Design review of a nanobody against nitrogen fixation protein NifHD

The target is nitrogen fixation protein NifHD from Thermodesulfobacteriales, possibly a single domain of it.

Target sequence: MSKLCEIMAIVRPNKMLATKKALAEIGLPSFTAFPCFGRGRQAGRVGEISYPISPEVIEKAKDMGPTFIPKRIILAVVPEAMVEKVVQTIIKVNQTGQHGDGKIFVLPVEESYRVRTGEKNLEALF

Starting nanobody, numbered sequentially rather than by an antibody scheme: DVQLQASGGGSVQAGGSLRLSCVASQNLSRFFAMGWYRQVPGSQRERVALIYGDGPDYAGSVEGRFTISRDNAKNSIYLQMNNLKPEDSAVYYCRAIGYRDYWGQGTQVTVSS

In silico complex, binder last:
Amino acid sequence: MSKLCEIMAIVRPNKMLATKKALAEIGLPSFTAFPCFGRGRQAGRVGEISYPISPEVIEKAKDMGPTFIPKRIILAVVPEAMVEKVVQTIIKVNQTGQHGDGKIFVLPVEESYRVRTGEKNLEALF
Amino acid sequence: DVQLQASGGGSVQAGGSLRLSCVASQNLSRFFAMGWYRQVPGSQRERVALIYGDGPDYAGSVEGRFTISRDNAKNSIYLQMNNLKPEDSAVYYCRAIGYRDYWGQGTQVTVSS
Repeated sequence: MSKLCEIMAIVRPNKMLATKKALAEIGLPSFTAFPCFGRGRQAGRVGEISYPISPEVIEKAKDMGPTFIPKRIILAVVPEAMVEKVVQTIIKVNQTGQHGDGKIFVLPVEESYRVRTGEKNLEALF
Repeated sequence: DVQLQASGGGSVQAGGSLRLSCVASQNLSRFFAMGWYRQVPGSQRERVALIYGDGPDYAGSVEGRFTISRDNAKNSIYLQMNNLKPEDSAVYYCRAIGYRDYWGQGTQVTVSS
């Protein structure tokens, strides 16, 4: 039985068009993308400060909060054998070498179902 | 656009062999997966064999008897079917799975008792 994995990639919004094109070029049949917000190394906040500061400064800084940067999440479920190809494709398009390039998580998928037909696992993907 | 041409079907006795061919009009590297499905009248198409990643993925009913292979230089995939059984009788379709989903016209395989 082929193992399935979910690829969760968090990428810059301005890289989505290039990412979509690159995934199409390797033939990835489908994926879901949606907006989110993330905190990266560019964001600082008072809660990360390790030295004493006055309560007044703490209260004021709470209103300023950490800066969350718009990102896009890409979700795709693929057979394990295809994970490396998809991951490297996403890295190649999104890598600039700067903070905020994103992260990719690979998660096991125990079962997948197609809602329309009840098909399972590999059949549900294709 | 992409066209798939399947061939090699026919009639054989149980225990016999057939080799199916599918030629794509474009380079196979643009597809995520390629392979063969089959359909018996009154049923949905079912997967027989797919190539993706490091190699083939077979339906349990054909594993050990069928072999899928790919020739990128000829834009072709093949299905070697050995030790054929009457339940293998069906229309066989090649499929290319990519950004779009492409199907060949099908080729009939009939296996007699």

Every structure and binding effect here is computed, not measured.

The first mutant is F32I. The binder's Phe32, in CDR1, rests against a hydrophobic patch of target Gly27, Leu28, Pro29, Val78, Met82, Val86 and Phe126. The short version for F32I: predicted binding is far worse than for the starting design. The mutant cannot be placed reliably on the target. Isoleucine is hydrophobic too, but probably too short to span the surface that the ring covers.

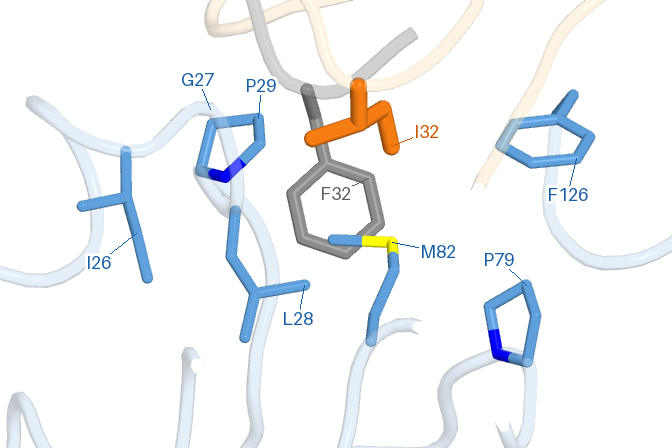
F32I near target Leu28, Pro29, Met82 and Phe126, with the old side chain gray, the new one orange and target residues blue. These views use one predicted model apiece and draw its polar contacts as dashes; the discussion ignores those that don't recur across predictions.

D54F replaces a CDR2 aspartate that only grazes target Ala81. Here's the takeaway: modelled binding deteriorates sharply. No dependable complex emerges, and a bulky ring may be hard to accommodate at the start of this target helix.

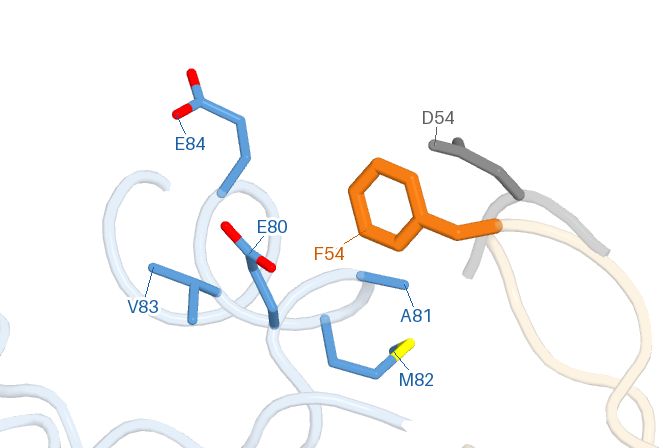
D54F laid onto the earlier pose, beside target Glu80, Ala81 and Met82.

R30I/D57S/G98S alters all three CDRs. Binder Arg30 brushes target Glu25, Ile26 and Gly27, binder Asp57 hydrogen-bonds to target Ser2, and binder Gly98 skims target Gly27, Leu28 and Pro29. This sequence is predicted to bind much more loosely. Its position is uncertain. A lost hydrogen bond or crowding at position 98 could contribute, but the three effects cannot be separated.

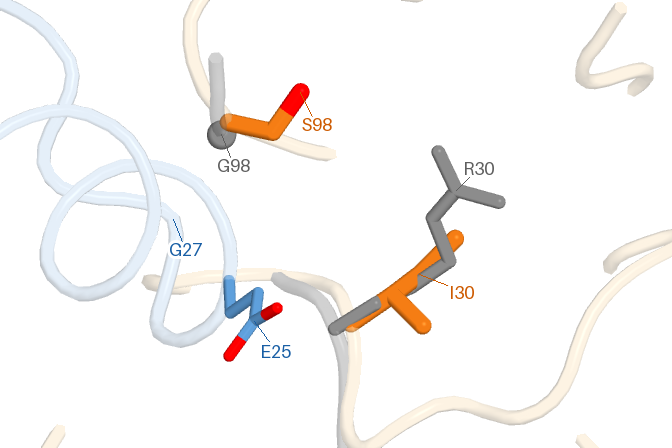
R30I and G98S laid onto the earlier pose, near target Glu25 and Gly27.

F32G removes the binder ring that covers the patch around target Leu28 and Met82. Predicted affinity turns out far lower, with no convincing bound arrangement. Glycine presumably leaves the patch unfilled and makes CDR1 more flexible.

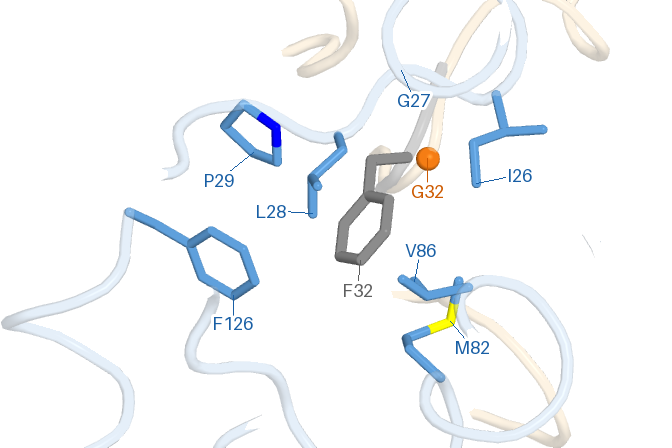
F32G superposed on the earlier pose, with target Leu28, Met82, Val86 and Phe126.

In F31L/L50H/G98L, binder Phe31 starts in faint contact with target Ile26, binder Leu50 leans on target Phe126, and binder Gly98 borders the target's Gly27 to Pro29 loop. In short, much worse binding is expected. The complex is poorly defined. A polar histidine may suit Phe126 badly, or leucine may not fit where glycine does.

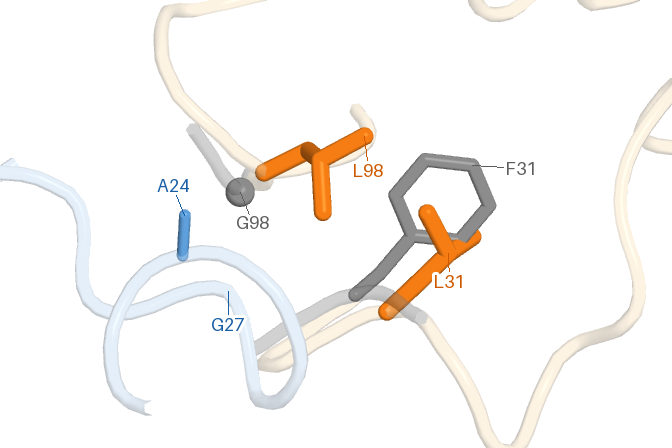
G98L and F31L laid onto the earlier pose, near target Ala24 and Gly27.

F32P/G98D/Y99F changes the binder's patch-covering Phe32, its Gly98 beside the target loop, and its Tyr99, which lies against target Ala24. The takeaway is that computed binding deteriorates severely. No reliable contacts can be assigned. Losing the Phe32 ring could be enough, given the single substitutions there, although the other two changes may add to it.

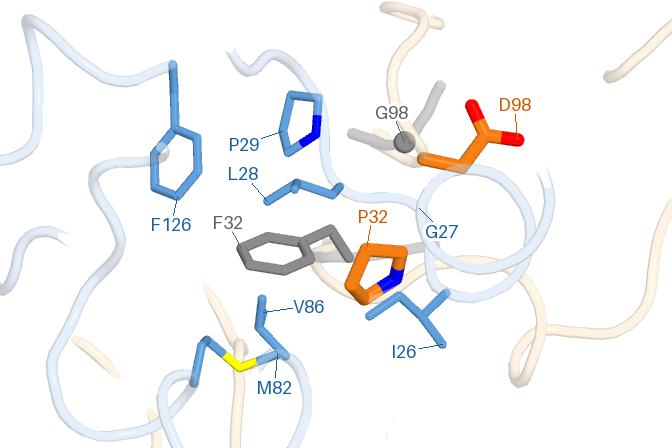
F32P and G98D on the earlier pose, with target Gly27, Leu28, Pro29 and Met82.

Y52D/G98Y/Y99F pairs the same CDR3 positions with the binder's Tyr52, which hydrogen-bonds to target Ser2 and contacts target Pro79, Ala81, Met82, Leu122 and Phe126. The mutant is modelled as binding far more loosely and finds no settled orientation. Aspartate would put a charge on a mostly nonpolar surface, a plausible cost, though tyrosine at 98 might also crowd the interface.

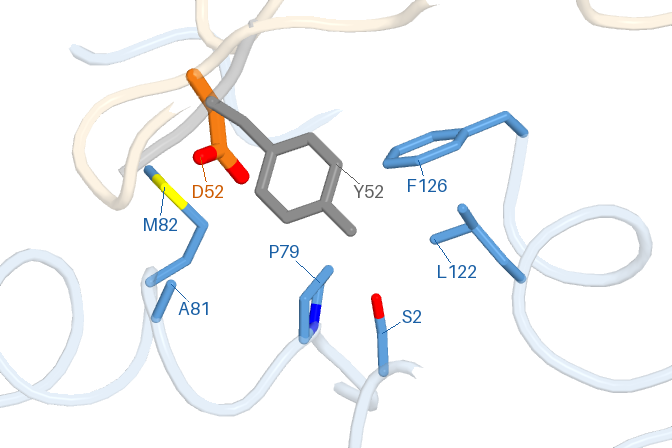
Y52D on the earlier pose, among target Ser2, Pro79, Met82, Leu122 and Phe126.

D54S/P56T/Y99A replaces the binder's Asp54, which grazes target Ala81, its Pro56, which has no steady partner, and its Tyr99 on target Ala24. Predicted affinity turns out higher, and all three substitutions enter the running best. Binder Ser54 hydrogen-bonds to the backbone of target Ala81, while binder Thr56 and Ala99 lightly touch target Ser2 and Gly27, respectively. Binder Asp57 gains a hydrogen bond to the target's Ser2 backbone and packing against target Leu122, which binder Tyr52 gives up. A better-seated CDR2 may explain the gain, but no single substitution can be credited.

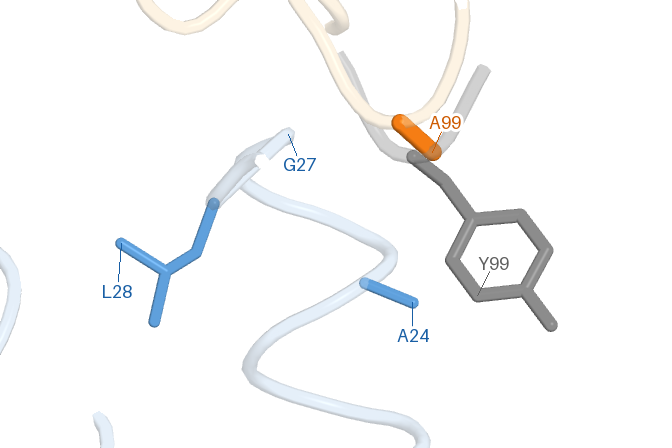
Y99A beside target Ala24, Gly27 and Leu28.

F32Y adds a hydroxyl to the binder ring that meets target Leu28, Val78, Met82 and their neighbors. The short version: predicted binding is far worse than for the running best. No trustworthy pose results. An aromatic ring alone seems insufficient, perhaps because the patch offers the hydroxyl neither room nor a partner.

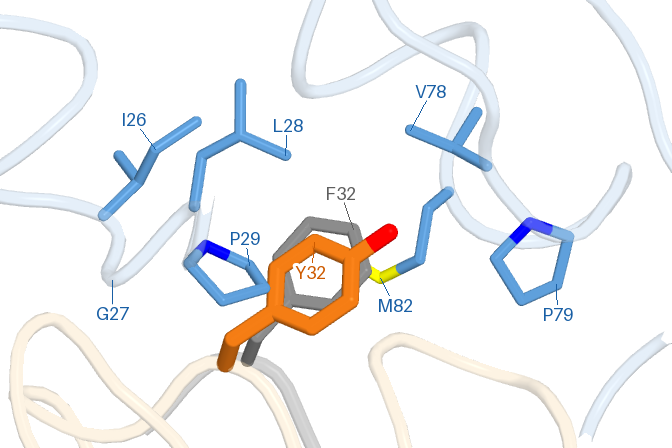
F32Y among target Leu28, Pro29, Val78 and Met82.

F31L shrinks a binder side chain that just reaches target Ile26. Here, modelled binding holds about steady, and the substitution is not kept. Leucine retains that faint contact, while binder Phe32 loses its packing against target Val86. Position 31 looks peripheral, so the earlier F31L/L50H/G98L loss probably owes more to the other two substitutions.

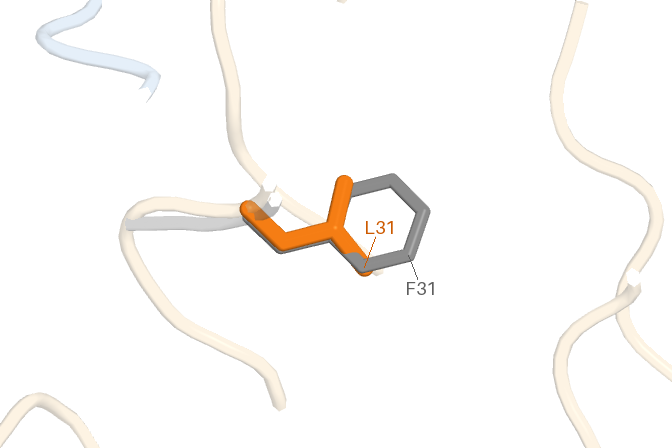
F31L, with no target residue close enough to be drawn.

S29D/Y52R/G53D introduces three charges. Binder Ser29 and Gly53 skim target Glu25 and Met82, respectively, and binder Tyr52 now rests on target Pro79, Ala81 and Met82. The sequence is expected to bind much more loosely, and its placement is unreliable. Arginine may be a poor match for the nonpolar surface under Tyr52, and the binder's new Asp29 could repel target Glu25.

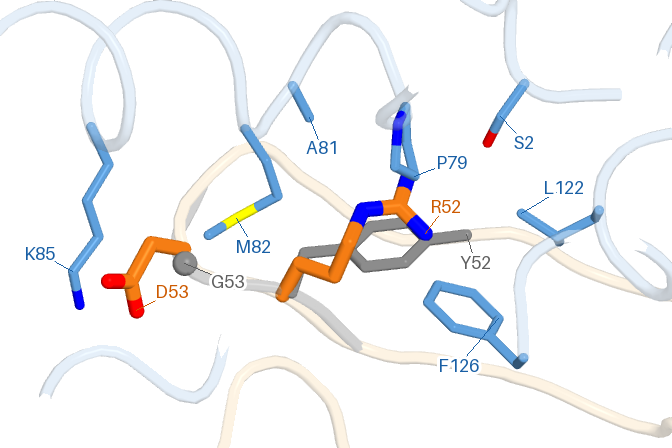
Y52R and G53D on the earlier pose, near target Pro79, Ala81, Met82 and Lys85.

S29R/Y52F/R95F again changes binder Ser29 and Tyr52, along with binder Arg95, which lies against target Phe126. Computed affinity turns out far lower. With no dependable complex, contacts cannot explain why. A ring survives at 52, so the cost could lie in its missing hydroxyl or in either other substitution.

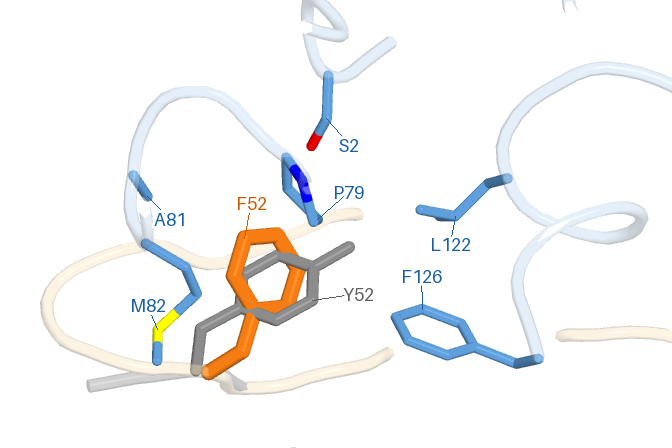
Y52F on the earlier pose, with target Ser2, Pro79, Met82 and Phe126.

F32L puts another hydrophobic side chain in place of the binder ring spanning target Pro29, Met82 and Phe126. In brief, the prediction is much worse binding, with no well-defined pose. Since isoleucine, glycine and tyrosine also lose, the patch appears to need phenylalanine's combination of size, flatness and nonpolar edge.

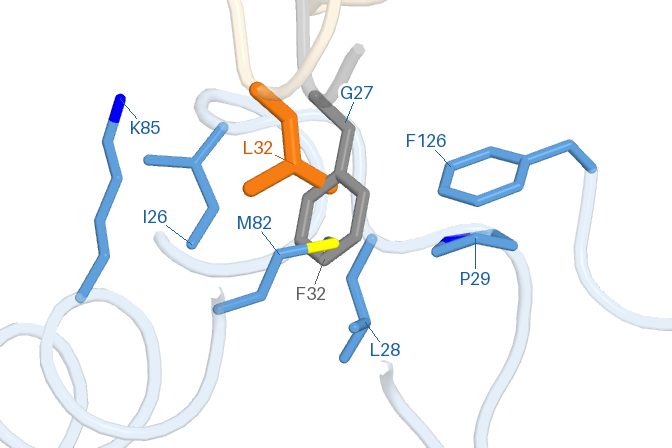
F32L among target Leu28, Pro29, Met82 and Phe126.

G53E gives a side chain to a CDR2 glycine that only brushes target Met82. The takeaway: predicted binding improves greatly, and G53E joins the running best. Binder Glu53 packs against target Met82 and Lys85 and forms a salt bridge with the lysine, while binder Asp57 adds packing against target Ser2. Glutamate seems long enough to lay its methylenes along the helix and bring its carboxylate to the positive charge.

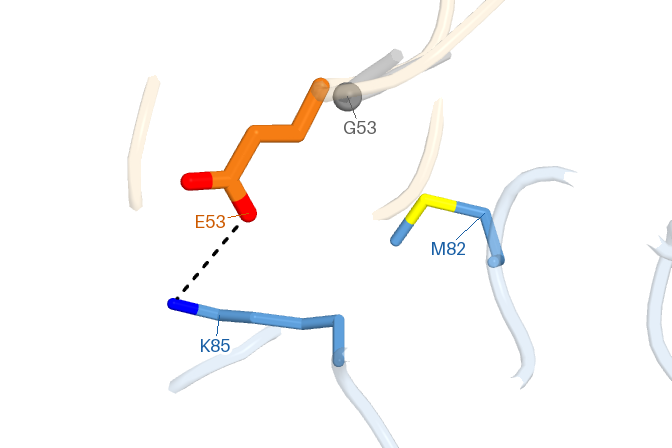
G53E beside target Met82 and Lys85.

E53G/S54D/A99N replaces the binder's Glu53, paired with target Lys85, its Ser54, now only grazing target Ala81 and Met82, and its Ala99, near target Gly27. This mutant is predicted to bind far more loosely. The salt bridge disappears, binder Asp54 has no steady contact, and binder Asn99 rests on target Ala24. Binder Tyr52 gains a hydrogen bond to target Ser2 and packing with target Ala81 but leaves target Phe126, and binder Asp57 loses its backbone hydrogen bond and packing with Ser2. Undoing G53E probably accounts for much of the loss.

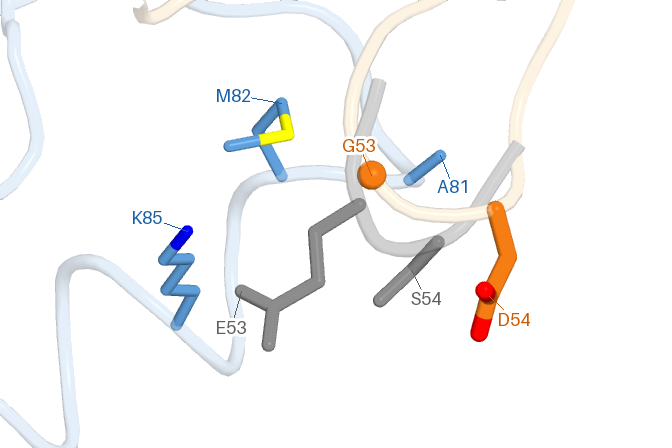
E53G and S54D near target Ala81, Met82 and Lys85.

A99I enlarges a CDR3 alanine that scarcely reaches target Gly27. Modelled affinity turns out higher, and the running best takes up A99I. Binder Ile99 packs against target Ala24, although binder Ile97 loses its packing with target Pro29. Tyrosine and asparagine at 99 also reach Ala24, so the contact is not unique to isoleucine, but added nonpolar packing plausibly explains its advantage over alanine.

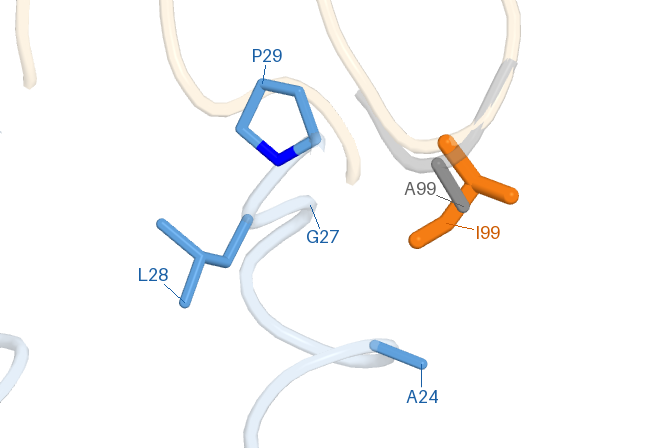
A99I beside target Ala24, Gly27, Leu28 and Pro29.

D57S shortens a binder aspartate that hydrogen-bonds to both the backbone and side chain of target Ser2 and packs against target Ser2 and Leu122. The short version: worse binding is expected. Serine only skims those residues, and binder Arg95 loses its packing with target Phe126. A short hydroxyl side chain apparently cannot reproduce the carboxylate's hydrogen bonds.

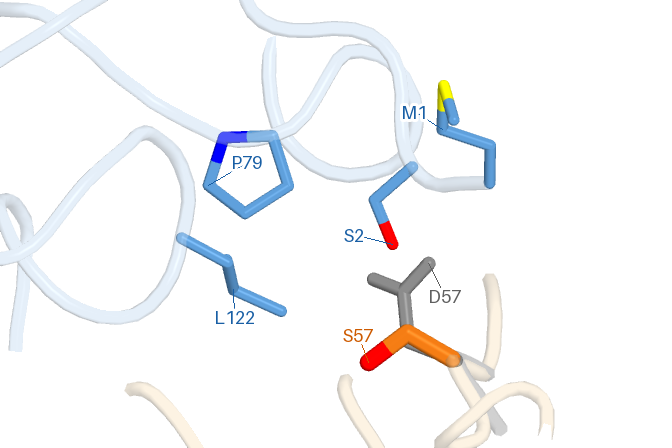
D57S near target Met1, Ser2, Pro79 and Leu122.

D57K reverses the charge of the same binder aspartate at target Ser2 and Leu122. The upshot is that computed binding deteriorates steeply. No credible pose remains. Lysine cannot accept those hydrogen bonds, and its length may crowd the site, which would fit a larger loss than with serine.

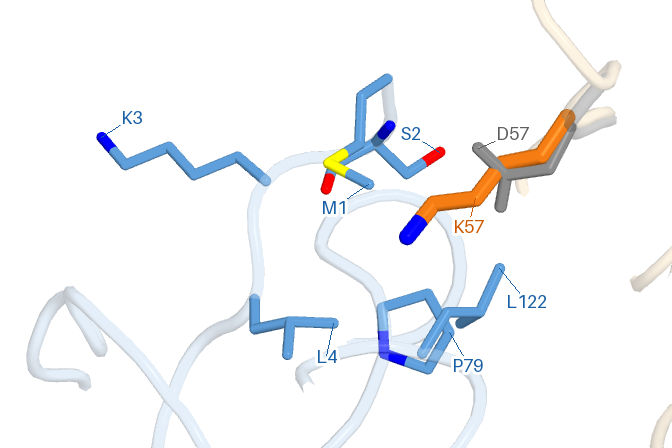
D57K on the earlier pose, near target Ser2, Lys3 and Leu122.

F31W enlarges the binder ring that lightly touches target Ile26. The sequence is predicted to bind about as tightly as the running best, which stays unchanged. Tryptophan merely brushes target Ile26 and Gly27. As with leucine, the side chain seems too peripheral to matter much.

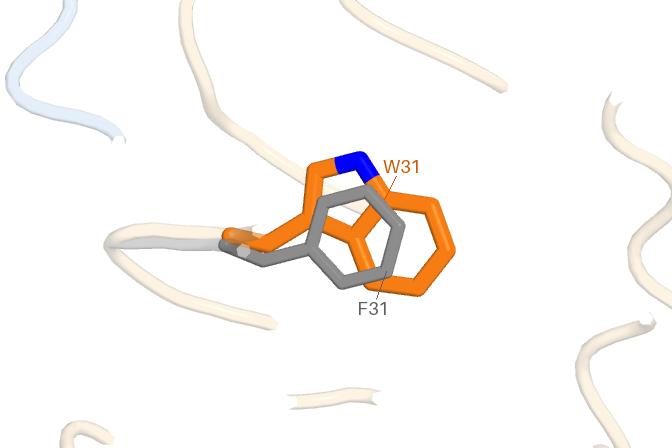
F31W, with no target residue near enough to be shown.

The best design overall carries G53E/D54S/P56T/Y99I. It has a confidently modelled interface and is predicted to bind far better than the starting nanobody.

Final sequence: DVQLQASGGGSVQAGGSLRLSCVASQNLSRFFAMGWYRQVPGSQRERVALIYESGTDYAGSVEGRFTISRDNAKNSIYLQMNNLKPEDSAVYYCRAIGIRDYWGQGTQVTVSS

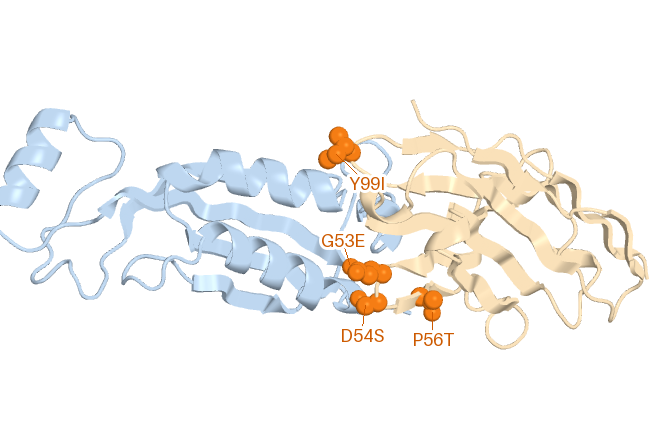
The whole final complex, with the target pale blue, the binder pale orange and the side chains that differ from the start as orange spheres.

The predictions favor a hydrophobic center with well-matched polar contacts around it. Binder position 32 calls for phenylalanine against the patch around target Leu28, Pro29, Val78 and Met82. Binder Tyr52 covers target Pro79 and Met82, and joins binder Leu50, Arg95 and Ile97 around target Phe126, while framework Arg47 forms a salt bridge with target Glu123. These look worth keeping, though positions 50, 52 and 95 are changed only in combinations, and 47 and 97 not at all.

Around that center, the predictions favor glutamate at binder position 53 for target Lys85, aspartate at 57 for target Ser2, and isoleucine over alanine at 99 for target Ala24. Binder Ser54, which can hydrogen-bond to the target's Ala81 backbone, and binder Thr56 are supported only as part of a group. Binder position 31 accepts leucine or tryptophan without clear gain.

On the binder, the predictions argue against replacing Phe32, placing a bulky ring at 54, or trading Asp57 for serine or lysine. Charges at 52 and side chains at 98 also warrant caution: every mutant carrying them is predicted to bind far worse, although always with other substitutions present.